Target, glutathione peroxidase from Caldimonas brevitalea: MPDRLSIDPKSPHHIAAVFQHEVAIRFNGKERFDVEEYCISEGWIRVPAGKTLDRKGKPLMIKLKGKVEASYK

Starting antibody Fv, numbered sequentially along each chain: VH: EVQLVESGGGVVQPGGSLRLSCAVSGFTSSRYDLHWVRQAPGKGLDWVSLIRGDNGKTYYADSVKGRFTISRDSSKNSLYLQMNSLRTEDTALYYCAKEFGWLYGRGPKALNIWGQGTMVTVSS VL: DIQMTQSPSSLSASVGDRVTITCRASQSIDDDLNWYQQKPGKAPKLLIYVASTLNSGVPSRFSGSGSGTDFTLTISSLQPEDFATYYCQQSDSDPWTFGPGTKVDIK

The two are predicted to dock like this:
């Protein structure tokens, strides 16, 4: 898994090949399912602040600092 | 490996019903937005329906609204399309397809994995 | 619903030619435009997403550009395996809509 990864195609950290696979992201030992970007070396994840999104919604993003682990499933 | 395999196509008369299945392997179906897209013989691609990975909300093309129902069975890792009140214009090869995403359907809105399709023919 | 048009509907070109296919949306779709390749008897294959991002495994001779309403797919040097129909598709609004396709024939 790369050190930093984003689902945003406009990000320099977007890697199309990784998204051919299902991945697991763990934050402080717990698997999370709302991660849109992470950095392992800097120790953060970026997640949406809102609960409910329509398909066109662009939620506010918040950064959470902690231990990040990423693996292919 | 990631794979989508459609089944349940056949020949039916107008007004009839069919249930299409899409067997999902290599990923967890409930985590992604999944679509049905159809293609009439010799024609272009026509979007039919989707079910969202995060909340299960469903969307339909106007041409099928009220007649078709998309659903998912997470225990069988499968997607379904129930087609009722079929019309001759529903004749097409039906694909299931997976939208990008790694987490509850979030990601680029594009169809990166497609099945081989199952043929539905509606004729009297 | 957002209508998508493509030009040309078909074309013939020689191996090595630069091929340009255009796609137009009936209203702005920002950059939410995808390109698919479909060979006879096969399912569509995603080439380009979000107007210009090349999908994994797609040769670098393919490129996409545009935003708003006007989009272009370019094949810089046509190869024999590029014989196919190409579809644009908007993902800005539900229902998603496809262009009618552009058939590319060799020679």
């Amino acid at each position: 898994m790369p050190d930093r990864l984003s689902i945003d195609p406009k990000s320099p950290h977007h890697i199309a090949a990784v998204f051919q696979h299902e991945v697991a992201i763990r934050f402080n030992g717990k698997e999370r399912f709302d991660v849109e970007e992470y950095c392992i070396s800097e120790g953060w994840i970026r997640v949406p602040a809102g609960k409910t999104l329509d398909r066109k919604g662009k939620p506010l993003m918040i950064k959470l600092k902690g231990k990040v682990e990423a693996s292919y499933k | 490996e990631v794979q989508l395999v459609e089944s349940g196509g056949g020949v039916v008369q107008p007004g009839g019903s069919l249930r299409l299945s899409c067997a999902v392997s290599g990923f967890t179906s409930s985590r992604y937005d999944l679509h049905w897209v159809r293609q009439a013989p010799g024609k272009g691609l026509d979007w039919v329906s989707l079910i969202r990975g995060d909340n299960g909300k469903t969307y339909y093309a106007d041409s099928v609204k009220g007649r078709f129902t998309i659903s998912r069975d997470s225990s069988k890792n499968s997607l379904y399309l129930q087609m009722n009140s079929l019309r001759t214009e529903d004749t097409a090869l039906y694909y299931c397809a997976k939208e990008f995403g790694w987490l509850y359907g979030r990601g680029p809105k594009a169809l990166n994995i497609w099945g081989q399709g199952t043929m539905v023919t509606v004729s009297s | 619903d957002i209508q998508m048009t493509q030009s040309p509907s078909s074309l013939s070109a020689s191996v090595g030619d630069r091929v340009t296919i255009t796609c137009r949306a009936s209203q702005s779709i920002d950059d939410d435009l995808n390109w698919y390749q479909q060979k006879p008897g096969k399912a569509p294959k995603l080439l380009i997403y979000v107007a210009s991002t090349l999908n994994s495994g797609v040769p670098s001779r393919f490129s996409g550009s545009g935003s708003g309403t006007d989009f272009t797919l370019t094949i810089s040097s046509l190869q024999p395996e590029d014989f196919a129909t190409y579809y644009c598709q908007q993902s800005d609004s539900d229902p998603w809509t496809f262009g009618p396709g552009t058939k590319v024939d060799i020679k």

All structures and binding changes described here were computed predictions, not laboratory measurements.

## Mutant 1

With heavy-chain R106S + light-chain T53Y, predicted engagement of the target persisted essentially unchanged, and the starting Fv remained the working design. In CDR-H3, serine exchanged arginine's salt bridge to target E36 for a hydrogen bond and gave up packing against target P59. The larger tyrosine in CDR-L2 reached target K10 as well as P9, so gains and losses may have balanced.

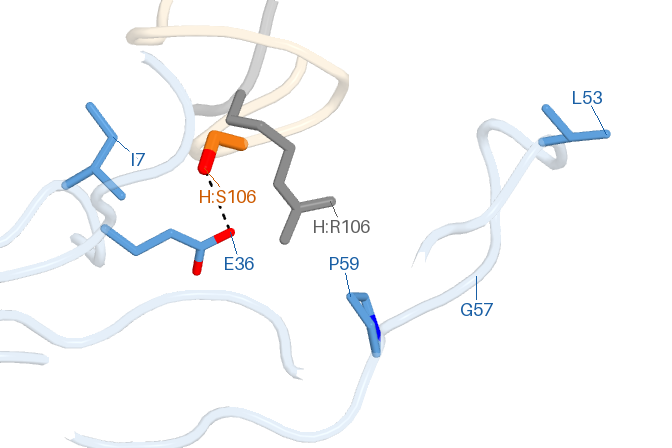
Heavy-chain R106S near target E36 and P59, with the old side chain gray, the new one orange and target residues blue. The close-ups each come from a single predicted structure, whose polar contacts are dashed; the discussion ignores those that don't recur across predictions.

## Mutant 2

Heavy-chain P108R + light-chain D92T + S93D presumably left the binder on par with the working design and was not retained. The salt bridge to target K56 moved along CDR-L3 from position 92 to 93, possibly preserving its contribution. Heavy-chain R108 lost proline's packing on target P9, with no evident net cost.

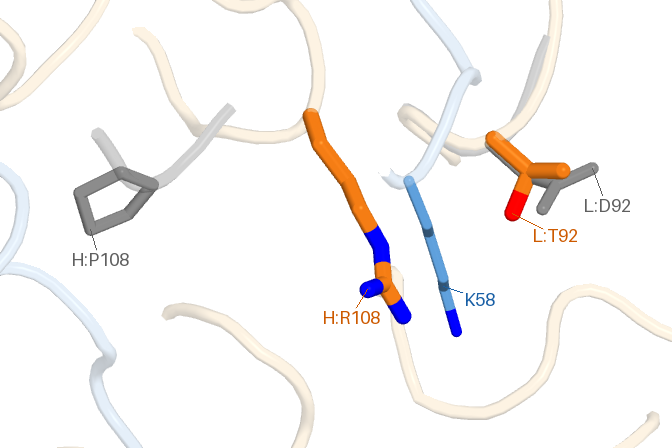
Heavy-chain P108R + light-chain D92T with target K58, the old binder superimposed on the new pose.

## Mutant 3

Per the model, heavy-chain L103K + light-chain D94E probably lowered affinity, and the mutant was dropped. The CDR-H3 lysine paired with target E31, but heavy-chain R31 lost that same partner, and the new charge lay near target K73. The longer glutamate in CDR-L3 did not maintain aspartate's salt bridge to target R55. Either effect could have contributed.

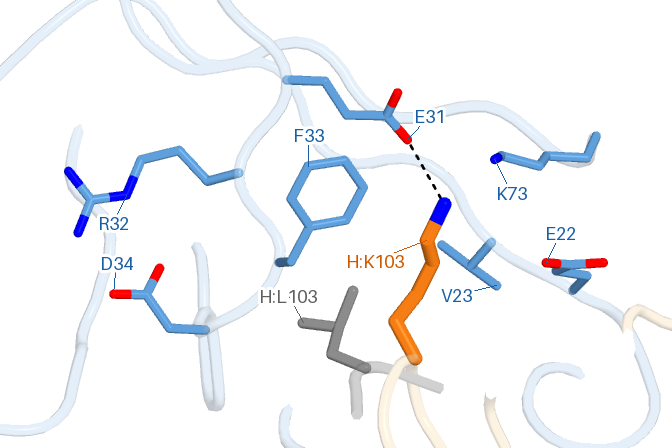
Heavy-chain L103K near target E31, F33 and K73.

## Mutant 4

Modelled engagement waned sharply with heavy-chain D33F + L50F + light-chain V50I, which was discarded. Heavy-chain D33 and L50 had met target R55 through a salt bridge and packing, respectively, while light-chain V50 had rested on target P9. The mutant could not be placed reliably, so crowding by the phenylalanines was only a conjecture.

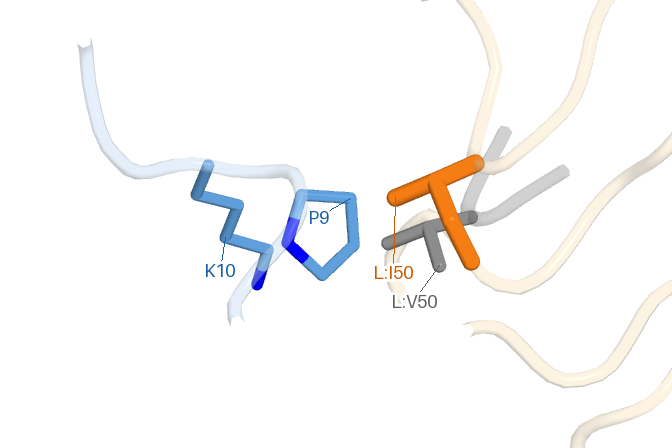
Light-chain V50I beside target P9 and K10.

## Mutant 5

Heavy-chain Y32F + light-chain Y49M was predicted to make the binder inferior to the working design, which was kept. The CDR-H1 phenylalanine packed more closely on target E22. Methionine at the framework position, however, only grazed target P9 and H14, where tyrosine had packed on both and hydrogen-bonded to the histidine. Removal of that ring and hydroxyl was the likelier cause.

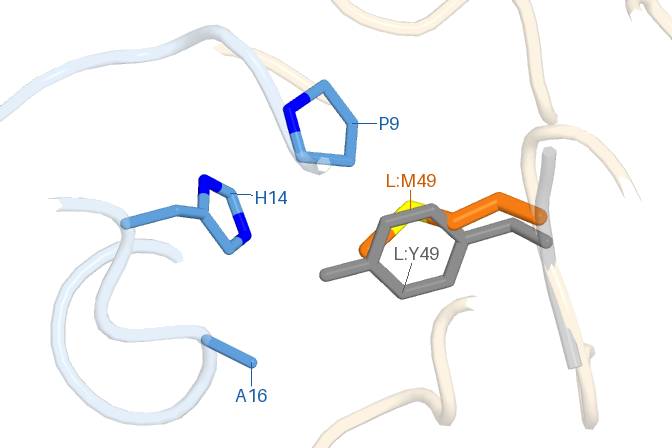
Light-chain Y49M near target P9, H14 and A16.

## Mutant 6

Heavy-chain T28R + R106S probably boosted affinity in the model and became the working design. In CDR-H1, R28 kept the backbone hydrogen bond to target E22 and took over the salt bridges to target E22 and E31 from heavy-chain R31. It also packed against target K73 despite their like charges. S106 again hydrogen-bonded to target E36. Its earlier appearance in a neutral mutant pointed toward R28 as the source of the gain, without isolating it.

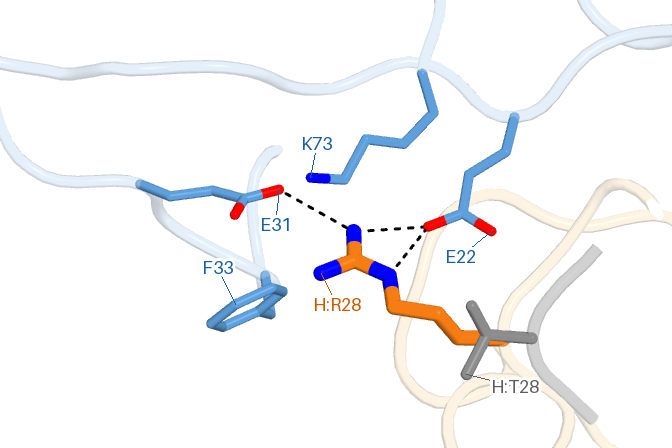
Heavy-chain T28R among target E22, E31, F33 and K73.

## Mutant 7

Predicted engagement fell steeply with heavy-chain R52K + P108T, and neither replacement was kept. R52 in CDR-H2 had lain against target R55, and P108 against target I7 and P9. No dependable pose emerged to explain the decline. Mutant 2 had tolerated arginine at 108, so proline itself did not appear indispensable.

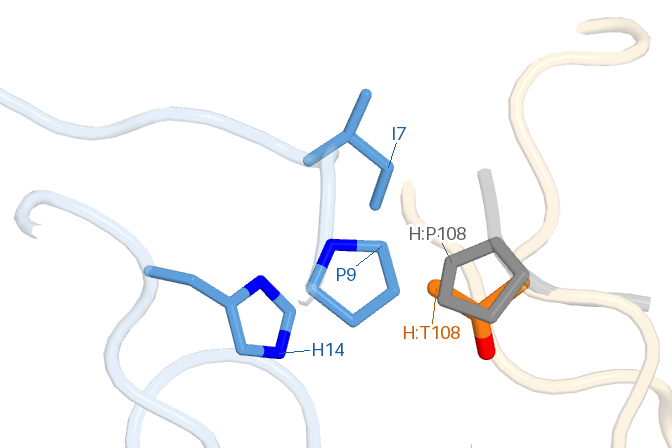
Heavy-chain P108T near target I7, P9 and H14.

## Mutant 8

Heavy-chain G101F + G105I presumably made the binder superior to the working design, and both replacements were carried forward. The CDR-H3 glycines had offered little contact. F101 now packed against target I7, H14 and F19, while I105 met target I7 and E36. The added side chains plausibly buried a largely hydrophobic surface that the loop had left uncovered.

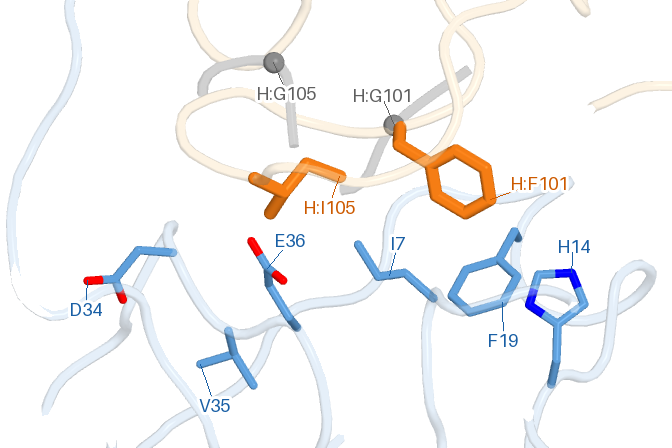
Heavy-chain G101F + G105I near target I7, H14, F19 and E36, the old binder superimposed on the new pose.

## Mutant 9

The double reversion heavy-chain R28T + I105G lowered computed affinity and was rejected. Threonine only brushed target E22 and could not form arginine's salt bridges to target E22 and E31. Glycine surrendered the packing on target I7 and E36. The result supported the value of R28 and I105 jointly, without separating them.

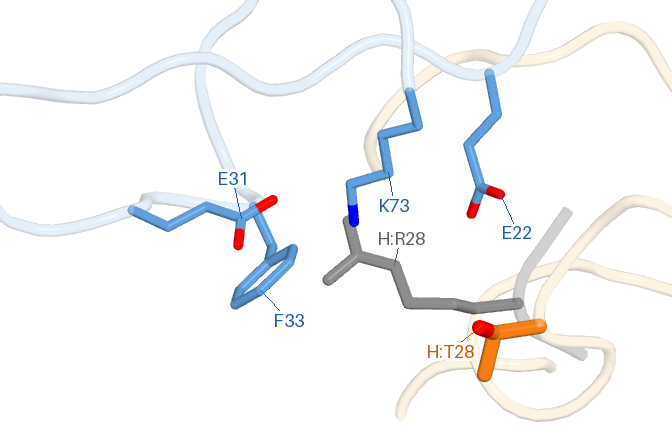
Heavy-chain R28T near target E22, E31, F33 and K73.

## Mutant 10

With heavy-chain R28K + R31K + N55G, modelled engagement waned markedly, and the working design stood. K28 scarcely reached target E22, and the salt bridges to target E22 and E31 passed to K31. Position 55 in CDR-H2 had little contact in either form. Positive charge alone thus seemed insufficient, perhaps because R28 had also supplied packing and a backbone hydrogen bond.

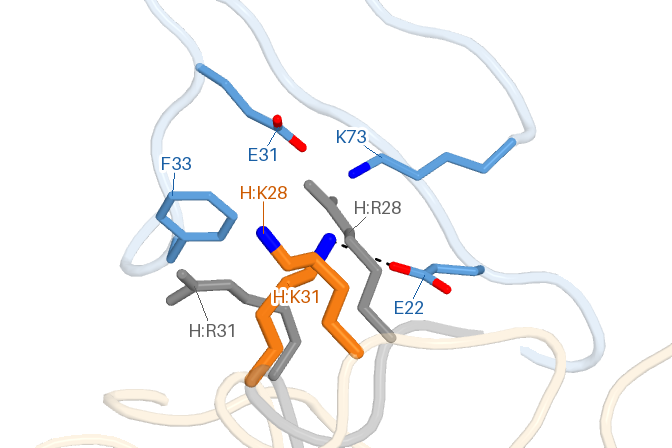
Heavy-chain R28K + R31K near target E22, E31, F33 and K73.

## Mutant 11

Heavy-chain L50I + G107L was expected to bind far more weakly than the working design and was set aside. Isoleucine largely lost leucine's contact with target R55, from which heavy-chain D33 and Y59 also disengaged. L107, like glycine, hardly touched target I7. It may have strained CDR-H3 without adding packing, although the two effects could not be separated.

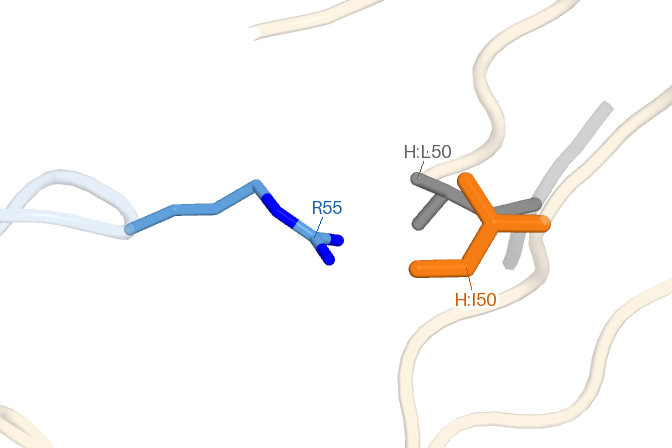
Heavy-chain L50I beside target R55.

## Mutant 12

Per the model, light-chain V50P + S56N probably did not alter affinity, and it was not adopted. Proline packed on target P9 as valine had, and asparagine preserved serine's contacts with target A16, A17 and Q20. These CDR-L2 positions apparently accepted alternatives of modest size.

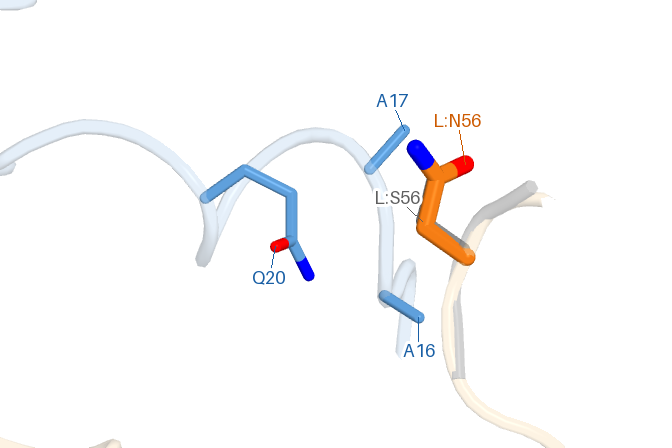
Light-chain S56N against target A16, A17 and Q20.

## Mutant 13

Predicted engagement intensified with heavy-chain F100Q + L103P + Y104S, which became the working design. Q100 retained packing on target F19 but not Q20, and position 103 remained marginal to target F33. S104 exchanged tyrosine's packing on target D34 for a hydrogen bond to target E36. That bond, or stiffening of CDR-H3 by proline, may have helped, but no replacement was tested alone.

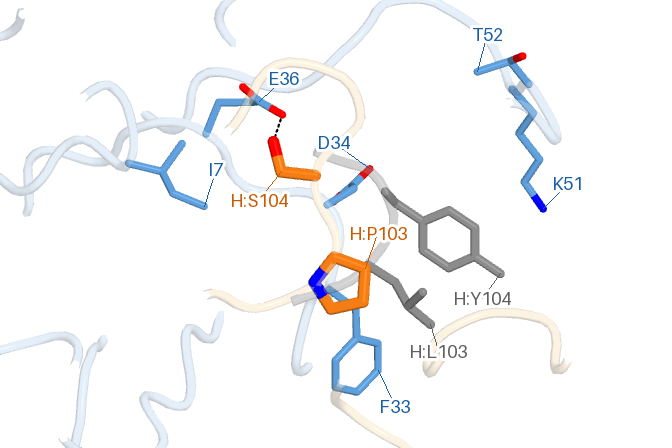
Heavy-chain L103P + Y104S near target I7, F33, D34 and E36.

## Mutant 14

Heavy-chain W102Q + G107S presumably made the binder greatly inferior to the working design and was abandoned. W102 had packed against target I7, F19, V23 and I25 and hydrogen-bonded to the backbone of target V35, whereas G107 had been peripheral. The mutant had no trustworthy pose. A smaller, polar glutamine would poorly fill this hydrophobic site, though losing the glycine may also have mattered.

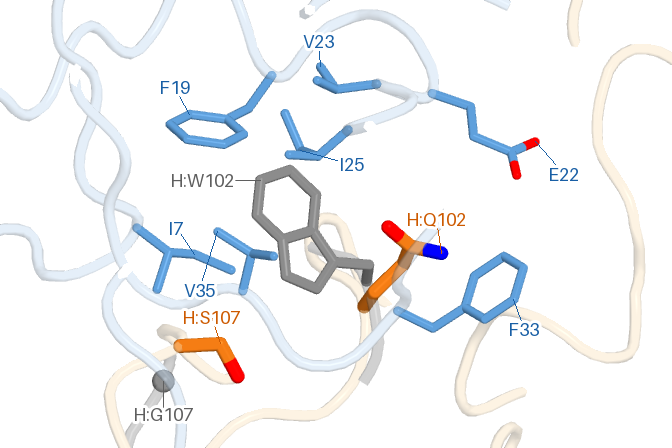
Heavy-chain W102Q + G107S with target I7, F19, V23, I25 and V35.

## Mutant 15

Light-chain T53Y + D92Y raised computed affinity and was carried forward. Y53 again extended its packing from target P9 to K10, while Y92 made no lasting contact where aspartate had skimmed target K56. Heavy-chain D33, R52 and K109 lost their contacts with target R55, suggesting that these were by then dispensable. The broader packing may have helped, but T53Y had also been part of a neutral mutant.

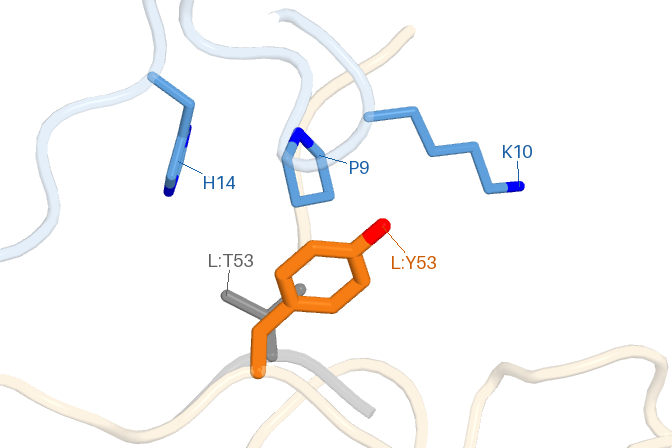
Light-chain T53Y near target P9, K10 and H14.

## Mutant 16

Modelled engagement strengthened with heavy-chain G53A + light-chain P95T, and this mutant became the working design. Neither the CDR-H2 nor the CDR-L3 position touched the target consistently before or after replacement. Contacts therefore did not explain the gain, and an effect on loop shape remained speculative.

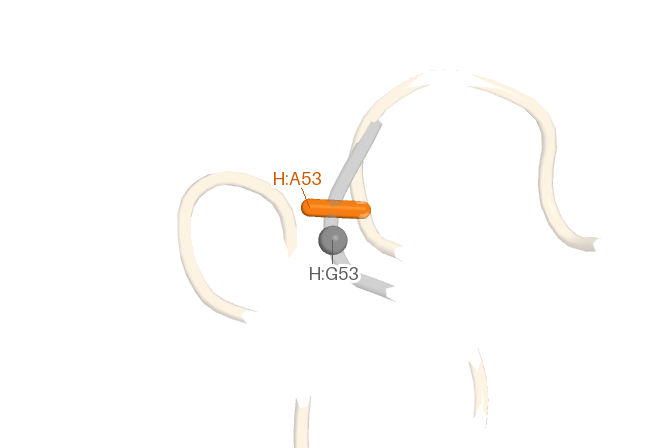
Heavy-chain G53A, with no target residue near enough to be drawn.

## Mutant 17

Per the model, heavy-chain R31M + S106H probably lowered affinity substantially, and it was not retained. Methionine packed on target F33 as arginine had. Histidine kept serine's packing on target D8 and its hydrogen bonds to target E36, and also reached target M61. These contacts did not account for so large a decline, although reduced positive charge near the target's glutamates or strain from the larger ring was conceivable.

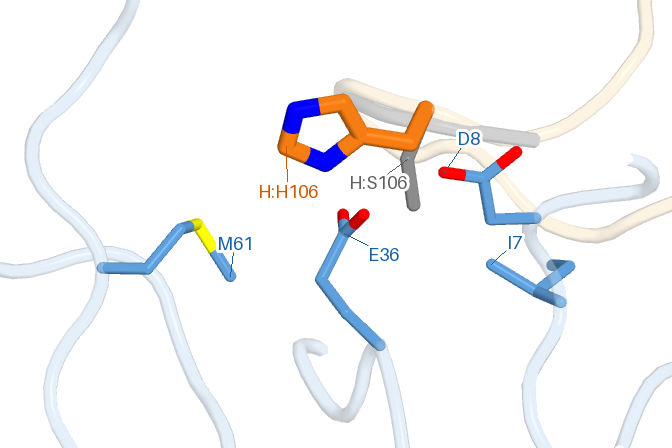
Heavy-chain S106H near target I7, D8, E36 and M61.

## Final design and target preferences

Mutant 16 was the best design overall, with a confidently modelled interface and far stronger predicted binding than the starting Fv. It carried heavy-chain T28R + G53A + F100Q + G101F + L103P + Y104S + G105I + R106S and light-chain T53Y + D92Y + P95T.

Final sequence: VH: EVQLVESGGGVVQPGGSLRLSCAVSGFRSSRYDLHWVRQAPGKGLDWVSLIRADNGKTYYADSVKGRFTISRDSSKNSLYLQMNSLRTEDTALYYCAKEQFWPSISGPKALNIWGQGTMVTVSS VL: DIQMTQSPSSLSASVGDRVTITCRASQSIDDDLNWYQQKPGKAPKLLIYVASYLNSGVPSRFSGSGSGTDFTLTISSLQPEDFATYYCQQSYSDTWTFGPGTKVDIK

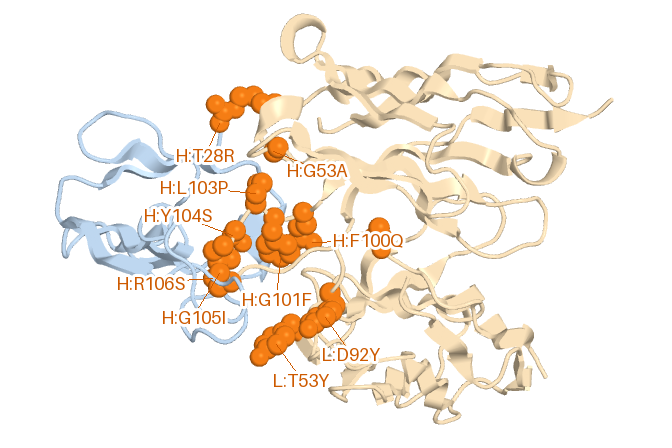
The final complex, with the target pale blue, the binder pale orange and side chains differing from the start as orange spheres.

The predictions favored a hydrophobic CDR-H3 core, with heavy-chain F101 and W102 covering target I7, H14, F19, V23 and I25. Beside it, they favored aliphatic heavy-chain I105 against target E36, P59 and M61, and small, polar S106 hydrogen-bonded to target E36. Target E22 and E31 were best served by arginine at heavy-chain 28. In the light chain, tyrosines at 49 and 53 suited target H14, P9 and K10, supported by a salt bridge from D31 to target K10 and a hydrogen bond from N55 to target Q20. Contacts with target R55 and K56 were absent from the final interface.

The predictions disfavored mutants that removed heavy-chain R28, R31 or W102 or light-chain Y49, added a side chain at heavy-chain G107, or altered heavy-chain L50 or R52. Every such replacement was made alongside others, so these were cautions about combinations rather than established effects of single residues.